Scientist: Which surface does the binder cover on this bacterial ribosomal protein eL8/eL30/eS12/Gadd45 domain-containing protein? Here are the sequences.

Target: MSLNQKIINLLTICTRAGKTVIGFDAVCAELKLKKVFCVLLASDISPKTKKEIDFYCEKAGVNALMTPIEKEEYGKYLGKQAAVIAVCDKGFADKFRSIVSQEEILK

Starting minibinder: MKERLKALIEEMRRAAGGSHGAMLDALEKMVDELETEGDRRELIKIINQVMSVVEDDPELMRIAREFNRVLQQ

Co-folded model of the target and the binder:
């Protein structure tokens, strides 16, 4: 199974569990509340948006994980395009980190 | 069907040893709300995605396959 499909499959379940927040403004608000365990970034995130989200993630002590999935592809599964997605559950966040880390090692 | 599916979710909780709690809660809610053929088709989609998440755990994988089999009866 491809890395993209693994990420999308996990994200779909995470969203059904009510543990995702989509969009820059909403994710930043959740980061300030310390309810975020990792953040997923679309591969075509703008440099400006990435700089801003990296700042908030560093301030909150939260990992921002670059993914190979573009905003439009996230949109197909989430119902709206997204450059930034917060994962609000530790178990899901640990699995996302594992999936992304394994693929980077194998490449 | 619902009673068998909920029994399988309980087996998954036990086999997971406390892992995947949010995922299993979501699955149980979908089973509780299962009423239409559309609901069943959606649940089949989700259990296939669960299988990709637990593919490294043979016991969870076995239970997920049985869950899928029950849905397709």

Colleague: The site is mostly helical, combining the target's N-terminal helix with a stretch near its C-terminus, though the starting binder cannot be placed reliably. All structures and outcomes here come from computation, not measurement.

Scientist: The first step pairs A22V in the binder's second helix with Q49W in its third. How does it fare?

Colleague: It is disfavored by the calculation. Both replacements add hydrophobic bulk, but the binder's placement stays uncertain, so contacts offer no explanation.

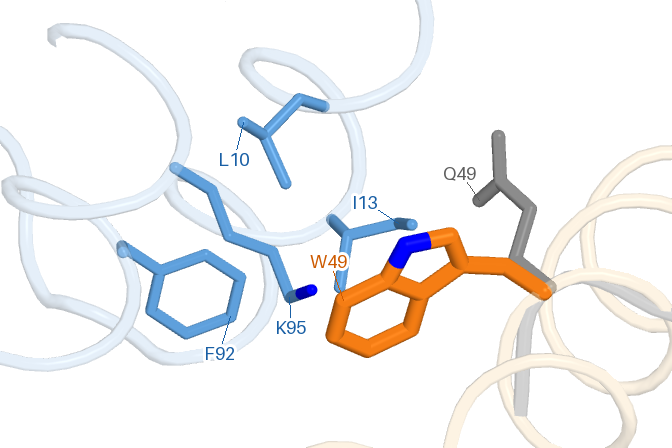
Q49W near target Leu10, Ile13, Phe92 and Lys95, with the old binder laid onto the new pose (old side chain gray, new orange, target residues blue). Throughout, dashed lines are the polar contacts of just the one model drawn; some don't hold up in repeat predictions, and the text doesn't count them.

Scientist: What about A26Q, also in the second helix, with Q49R?

Colleague: The calculation disfavors them. These longer polar side chains leave the docking unresolved too.

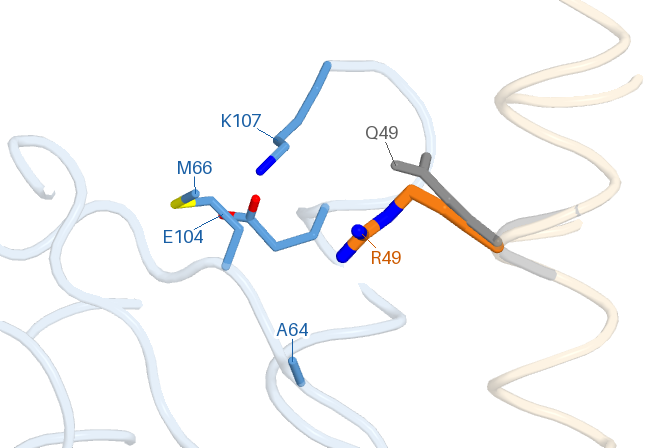
Q49R with target Ala64, Met66, Glu104 and Lys107, the old binder superimposed on the new pose.

Scientist: And V50Y with S52N, both in the third helix?

Colleague: That pair is disfavored. An added ring and amide bring no dependable arrangement on the target.

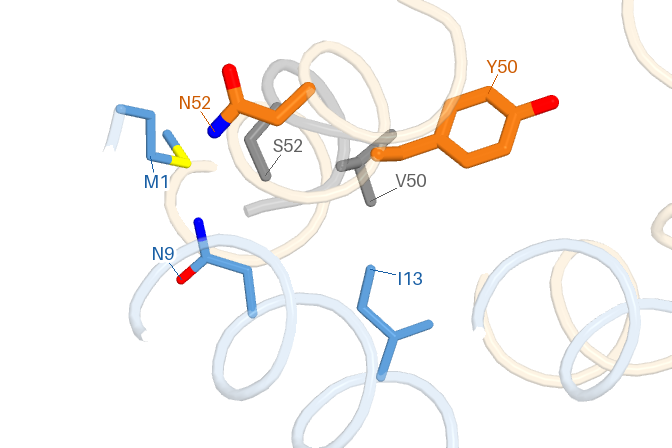
S52N and V50Y beside target Met1, Asn9 and Ile13.

Scientist: Suppose M30D in the second helix accompanies Q49Y?

Colleague: The calculation prefers the parent, still the starting design. Methionine gives way to a short acid and glutamine to an aromatic, without settling where the binder sits.

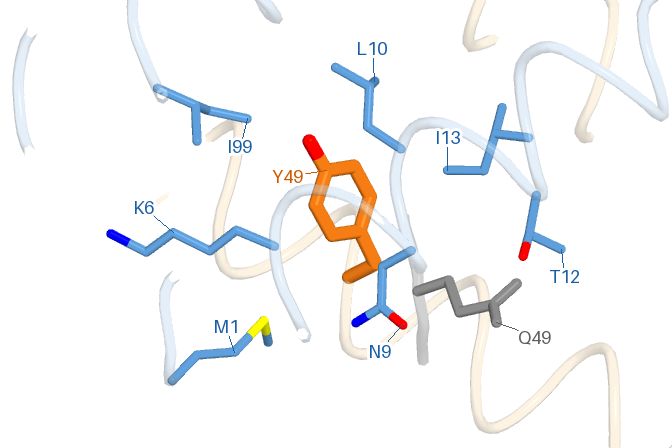
Q49Y among target residues including Asn9, Leu10, Thr12 and Ile13.

Scientist: How about I46F with S52N, along the third helix?

Colleague: This is favored by the calculation, and both replacements enter the parent. The binder now has a well-defined position. Its Phe46 lies against target Ile13 and Arg16, and its Asn52 against target Met1. A flat ring plausibly suits both the hydrophobic isoleucine and arginine's long side chain. Asn52 was not enough alongside Tyr50, but neither replacement appears alone, so they share the credit.

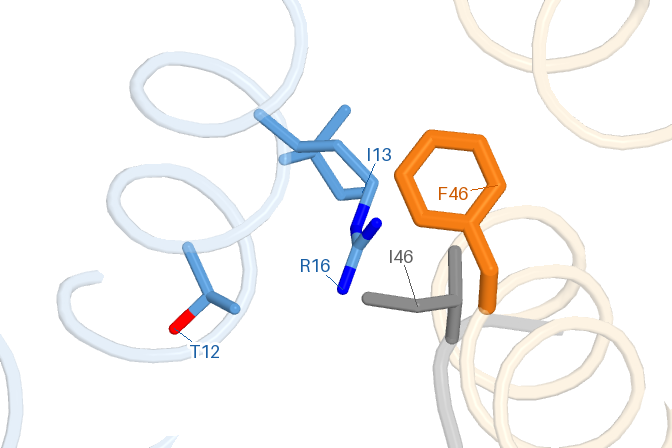
I46F next to target Thr12, Ile13 and Arg16.

Scientist: From that parent, what do A26N and F46L do?

Colleague: They are strongly disfavored. In the parent, binder Ala26 rests on target Ala17 and Phe46 covers Ile13 and Arg16, whereas the variant has no trustworthy placement. Asparagine may suit a small nonpolar contact poorly, and leucine lacks the ring's broad face.

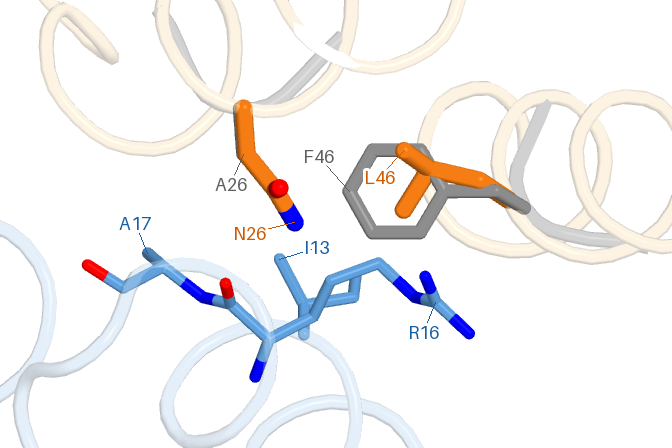
A26N and F46L with target Ile13, Arg16 and Ala17, the variant overlaid on the earlier design's pose.

Scientist: And A26M with V50Y?

Colleague: The calculation disfavors them by a wide margin, and the docking becomes uncertain. The parent's Ala26 meets target Ala17 and its Val50 only grazes target Ile13. Both replacements are larger, so crowding at either spot is possible.

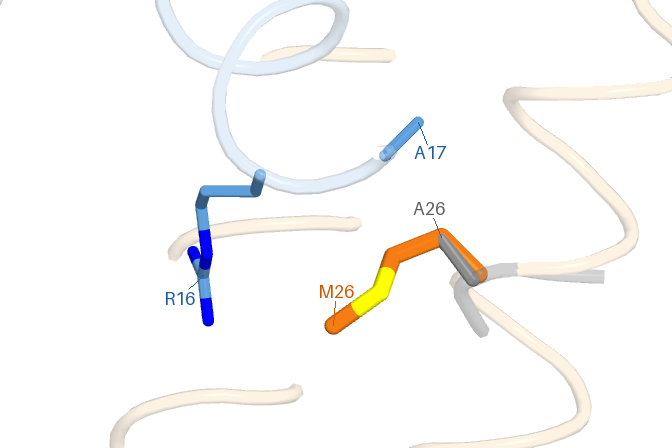
A26M beside target Arg16 and Ala17.

Scientist: What happens with A22E and F46I?

Colleague: That step is heavily disfavored. Binder Ala22 sits against target Lys19 and Phe92 in the parent, while the variant's orientation is unclear. Glutamate could pair with a lysine but may be unwelcome beside phenylalanine. Returning to isoleucine also removes the ring from Ile13 and Arg16.

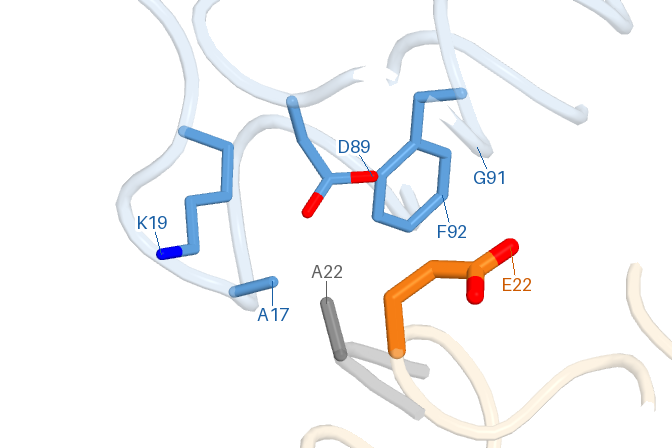
A22E near target Lys19, Asp89 and Phe92.

Scientist: What of Q49N with N52S?

Colleague: The calculation disfavors these shorter side chains. The parent's Gln49 contacts target Asn9 and Ile13, with a backbone hydrogen bond to Asn9, and its Asn52 reaches target Met1. The variant loses its defined placement, perhaps for lack of reach.

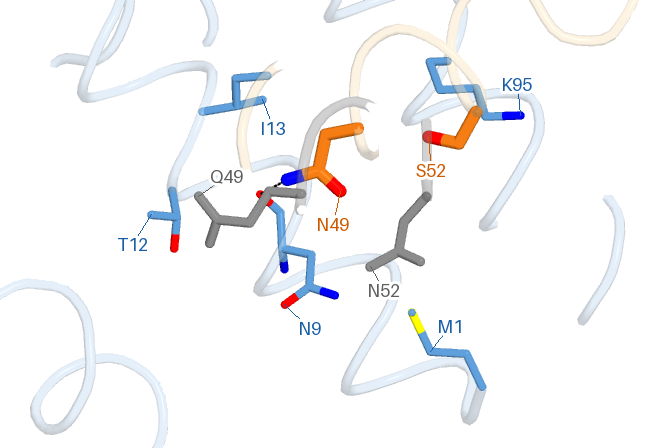
Q49N and N52S with target Met1, Asn9, Thr12 and Ile13.

Scientist: And F46Y with V50A?

Colleague: Disfavored by the calculation, with no reliable docking. Tyrosine keeps the ring that meets target Ile13 and Arg16 but adds a hydroxyl, while alanine may give up valine's light touch on Ile13. Either could be responsible.

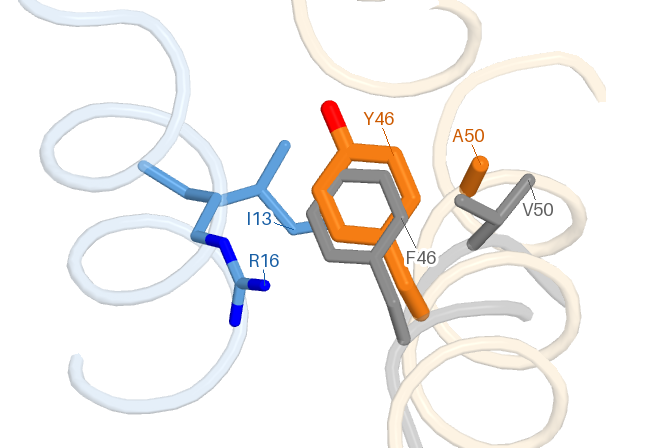
F46Y and V50A alongside target Ile13 and Arg16.

Scientist: How do A26K and Q49R compare with the parent?

Colleague: They are sharply disfavored. The parent's contacts from Ala26 to target Ala17, and from Gln49 to target Asn9 and Ile13, give way to an uncertain arrangement. A long, charged lysine may fit badly at Ala17, particularly with target Arg16 next door.

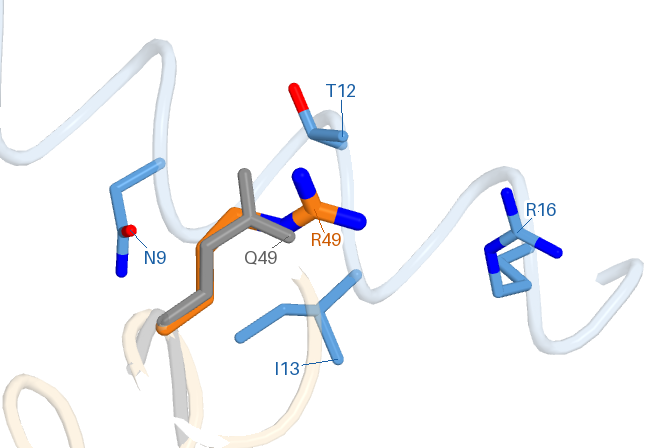
Q49R with target Asn9, Thr12, Ile13 and Arg16, the variant superimposed on the earlier design's pose.

Scientist: What about Q49K with V50I?

Colleague: The calculation favors them strongly, and both join the parent. Binder Lys49 keeps glutamine's contacts with target Asn9 and Ile13, including the backbone hydrogen bond, and also reaches Thr12. Its slim, flexible chain may lie well along that helix. Ile50, like valine, only brushes Ile13. The visible change is at position 49, but the gain belongs to the pair.

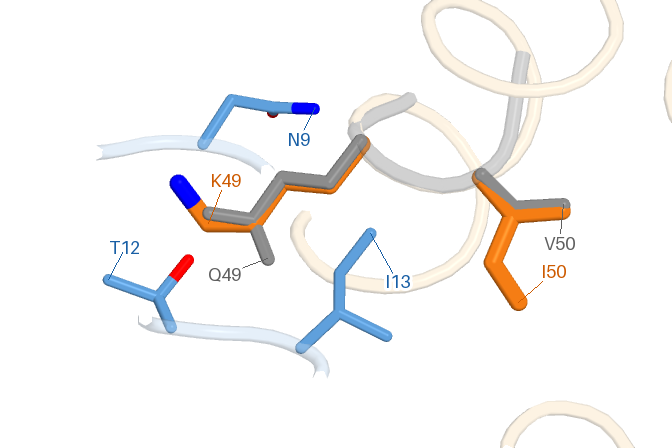
Q49K and V50I beside target Asn9, Thr12 and Ile13.

Scientist: And G38E with V54F, at opposite ends of the third helix?

Colleague: They are favored and are carried forward. Position 38 has no lasting target contact before or after. Phe54 rests on target Lys95, where valine had no consistent partner, and the ring probably suits lysine's hydrocarbon stem. Elsewhere, binder Met23 takes over from Ala22 on target Phe92, and Ile50 settles against Ile13. Asn52 gains a hydrogen bond to target Asn9 as Lys49 loses its own. The benefit may involve this wider adjustment.

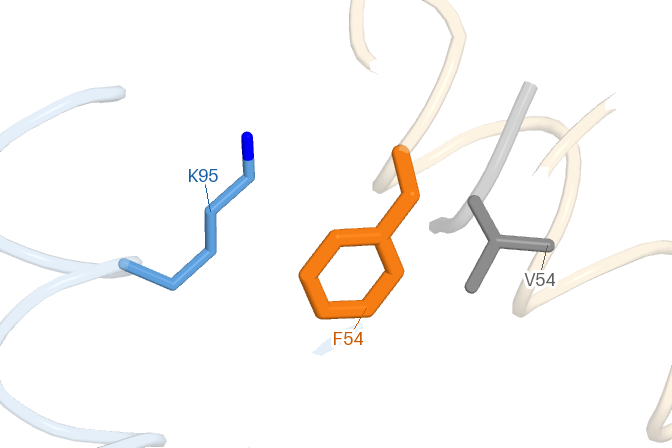
V54F with target Lys95.

Scientist: What does H20Y, in the loop before the second helix, do with A26Y?

Colleague: The calculation disfavors that by a large margin. Tyr20 skims target Gly91 and Lys95, where histidine had no stable contact, and Tyr26 meets Arg16 instead of Ala17. Binder Met30 loses Arg16, Ile50 loosens from Ile13, and the hydrogen bond to Asn9 reverts from Asn52 to Lys49. The big ring at position 26 may displace its neighbors.

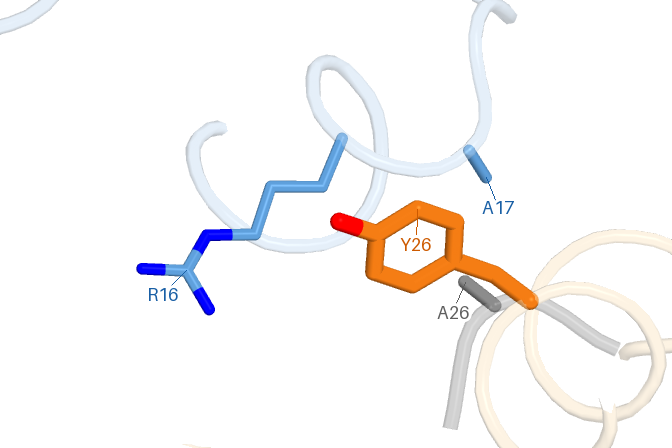
A26Y near target Arg16 and Ala17.

Scientist: And H20Y with A15V, in the first helix?

Colleague: This combination is disfavored. Neither residue at position 15 engages the target, and Tyr20 just grazes Lys95. Binder Lys49 regains its hydrogen bond to target Asn9, but Asn52 loses its own, Val53 leaves Asn9, and Ile50 loosens from Ile13. Those losses may matter, though their cause is unclear.

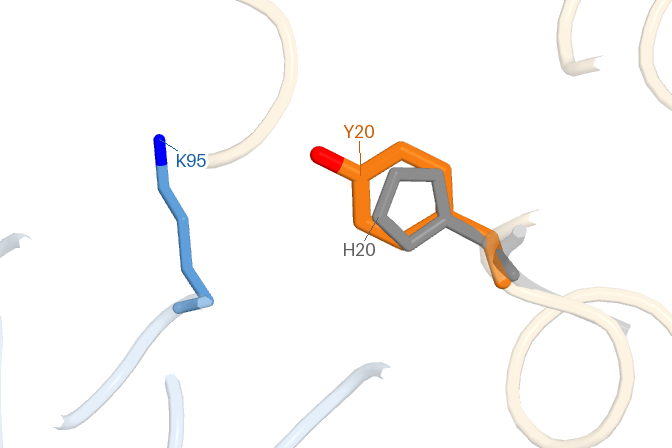
H20Y beside target Lys95.

Scientist: What if H20Y comes with K45E, in the third helix?

Colleague: The calculation is about indifferent, so the parent stays. Tyr20 now lies against target Gly91 and Phe92, while position 45 has no persistent contact with either charge. Tyrosine seems tolerable here, but its added contact brings no net gain in this pairing.

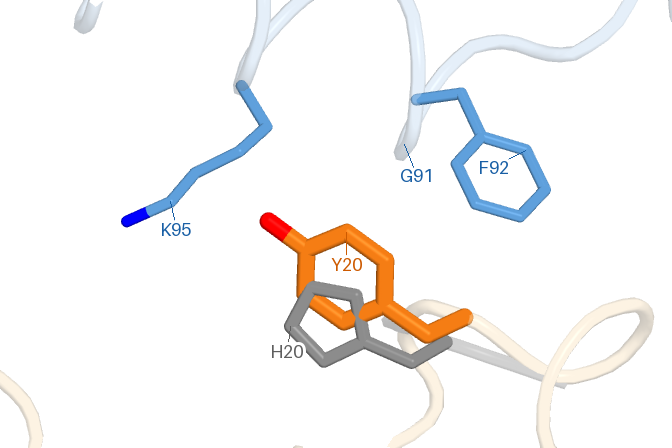
H20Y with target Gly91, Phe92 and Lys95.

Scientist: Which design is best overall?

Colleague: The one carrying G38E, I46F, Q49K, V50I, S52N and V54F. The calculation favors it greatly over the start and models its interface with confidence.

Its sequence: MKERLKALIEEMRRAAGGSHGAMLDALEKMVDELETEEDRRELIKFINKIMNVFEDDPELMRIAREFNRVLQQ

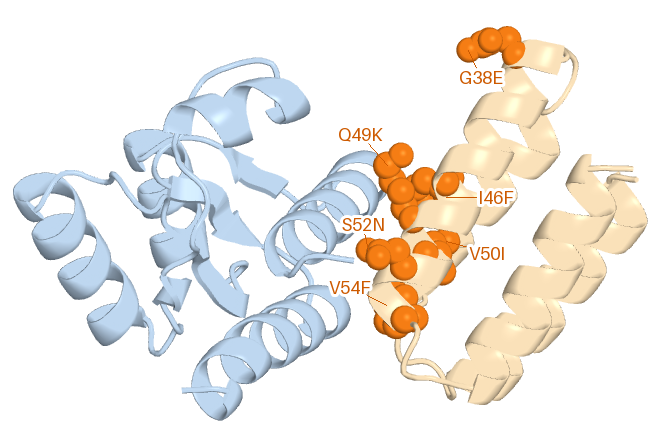
The whole final complex, with the target pale blue, the binder pale orange and side chains that differ from the start as orange spheres.

Scientist: So what does this target want from a binder?

Colleague: The predictions favor nonpolar cover around target Ile13, supplied by binder Met23, Phe46, Ile50 and the stem of Lys49. Phe46 and Met30 meet target Arg16, Met23 also meets Phe92, and the small Ala22 and Ala26 fit against Lys19 and Ala17. Binder Asn52 offers an amide to target Asn9 and touches Met1, while Val53 meets Asn9 and Leu10.

The target's lysines take both nonpolar and acidic partners. Lys95 has binder Val53 and Phe54 against it, a backbone hydrogen bond with Val53 and a salt bridge with Asp56. Lys6 forms a salt bridge with binder Glu55.

The predictions argue against enlarging Ala26, replacing Phe46, putting an acid at position 22 or tyrosine at 50, and shortening positions 49 and 52 together. Since every replacement came with another, these cautions are inferences from pairs.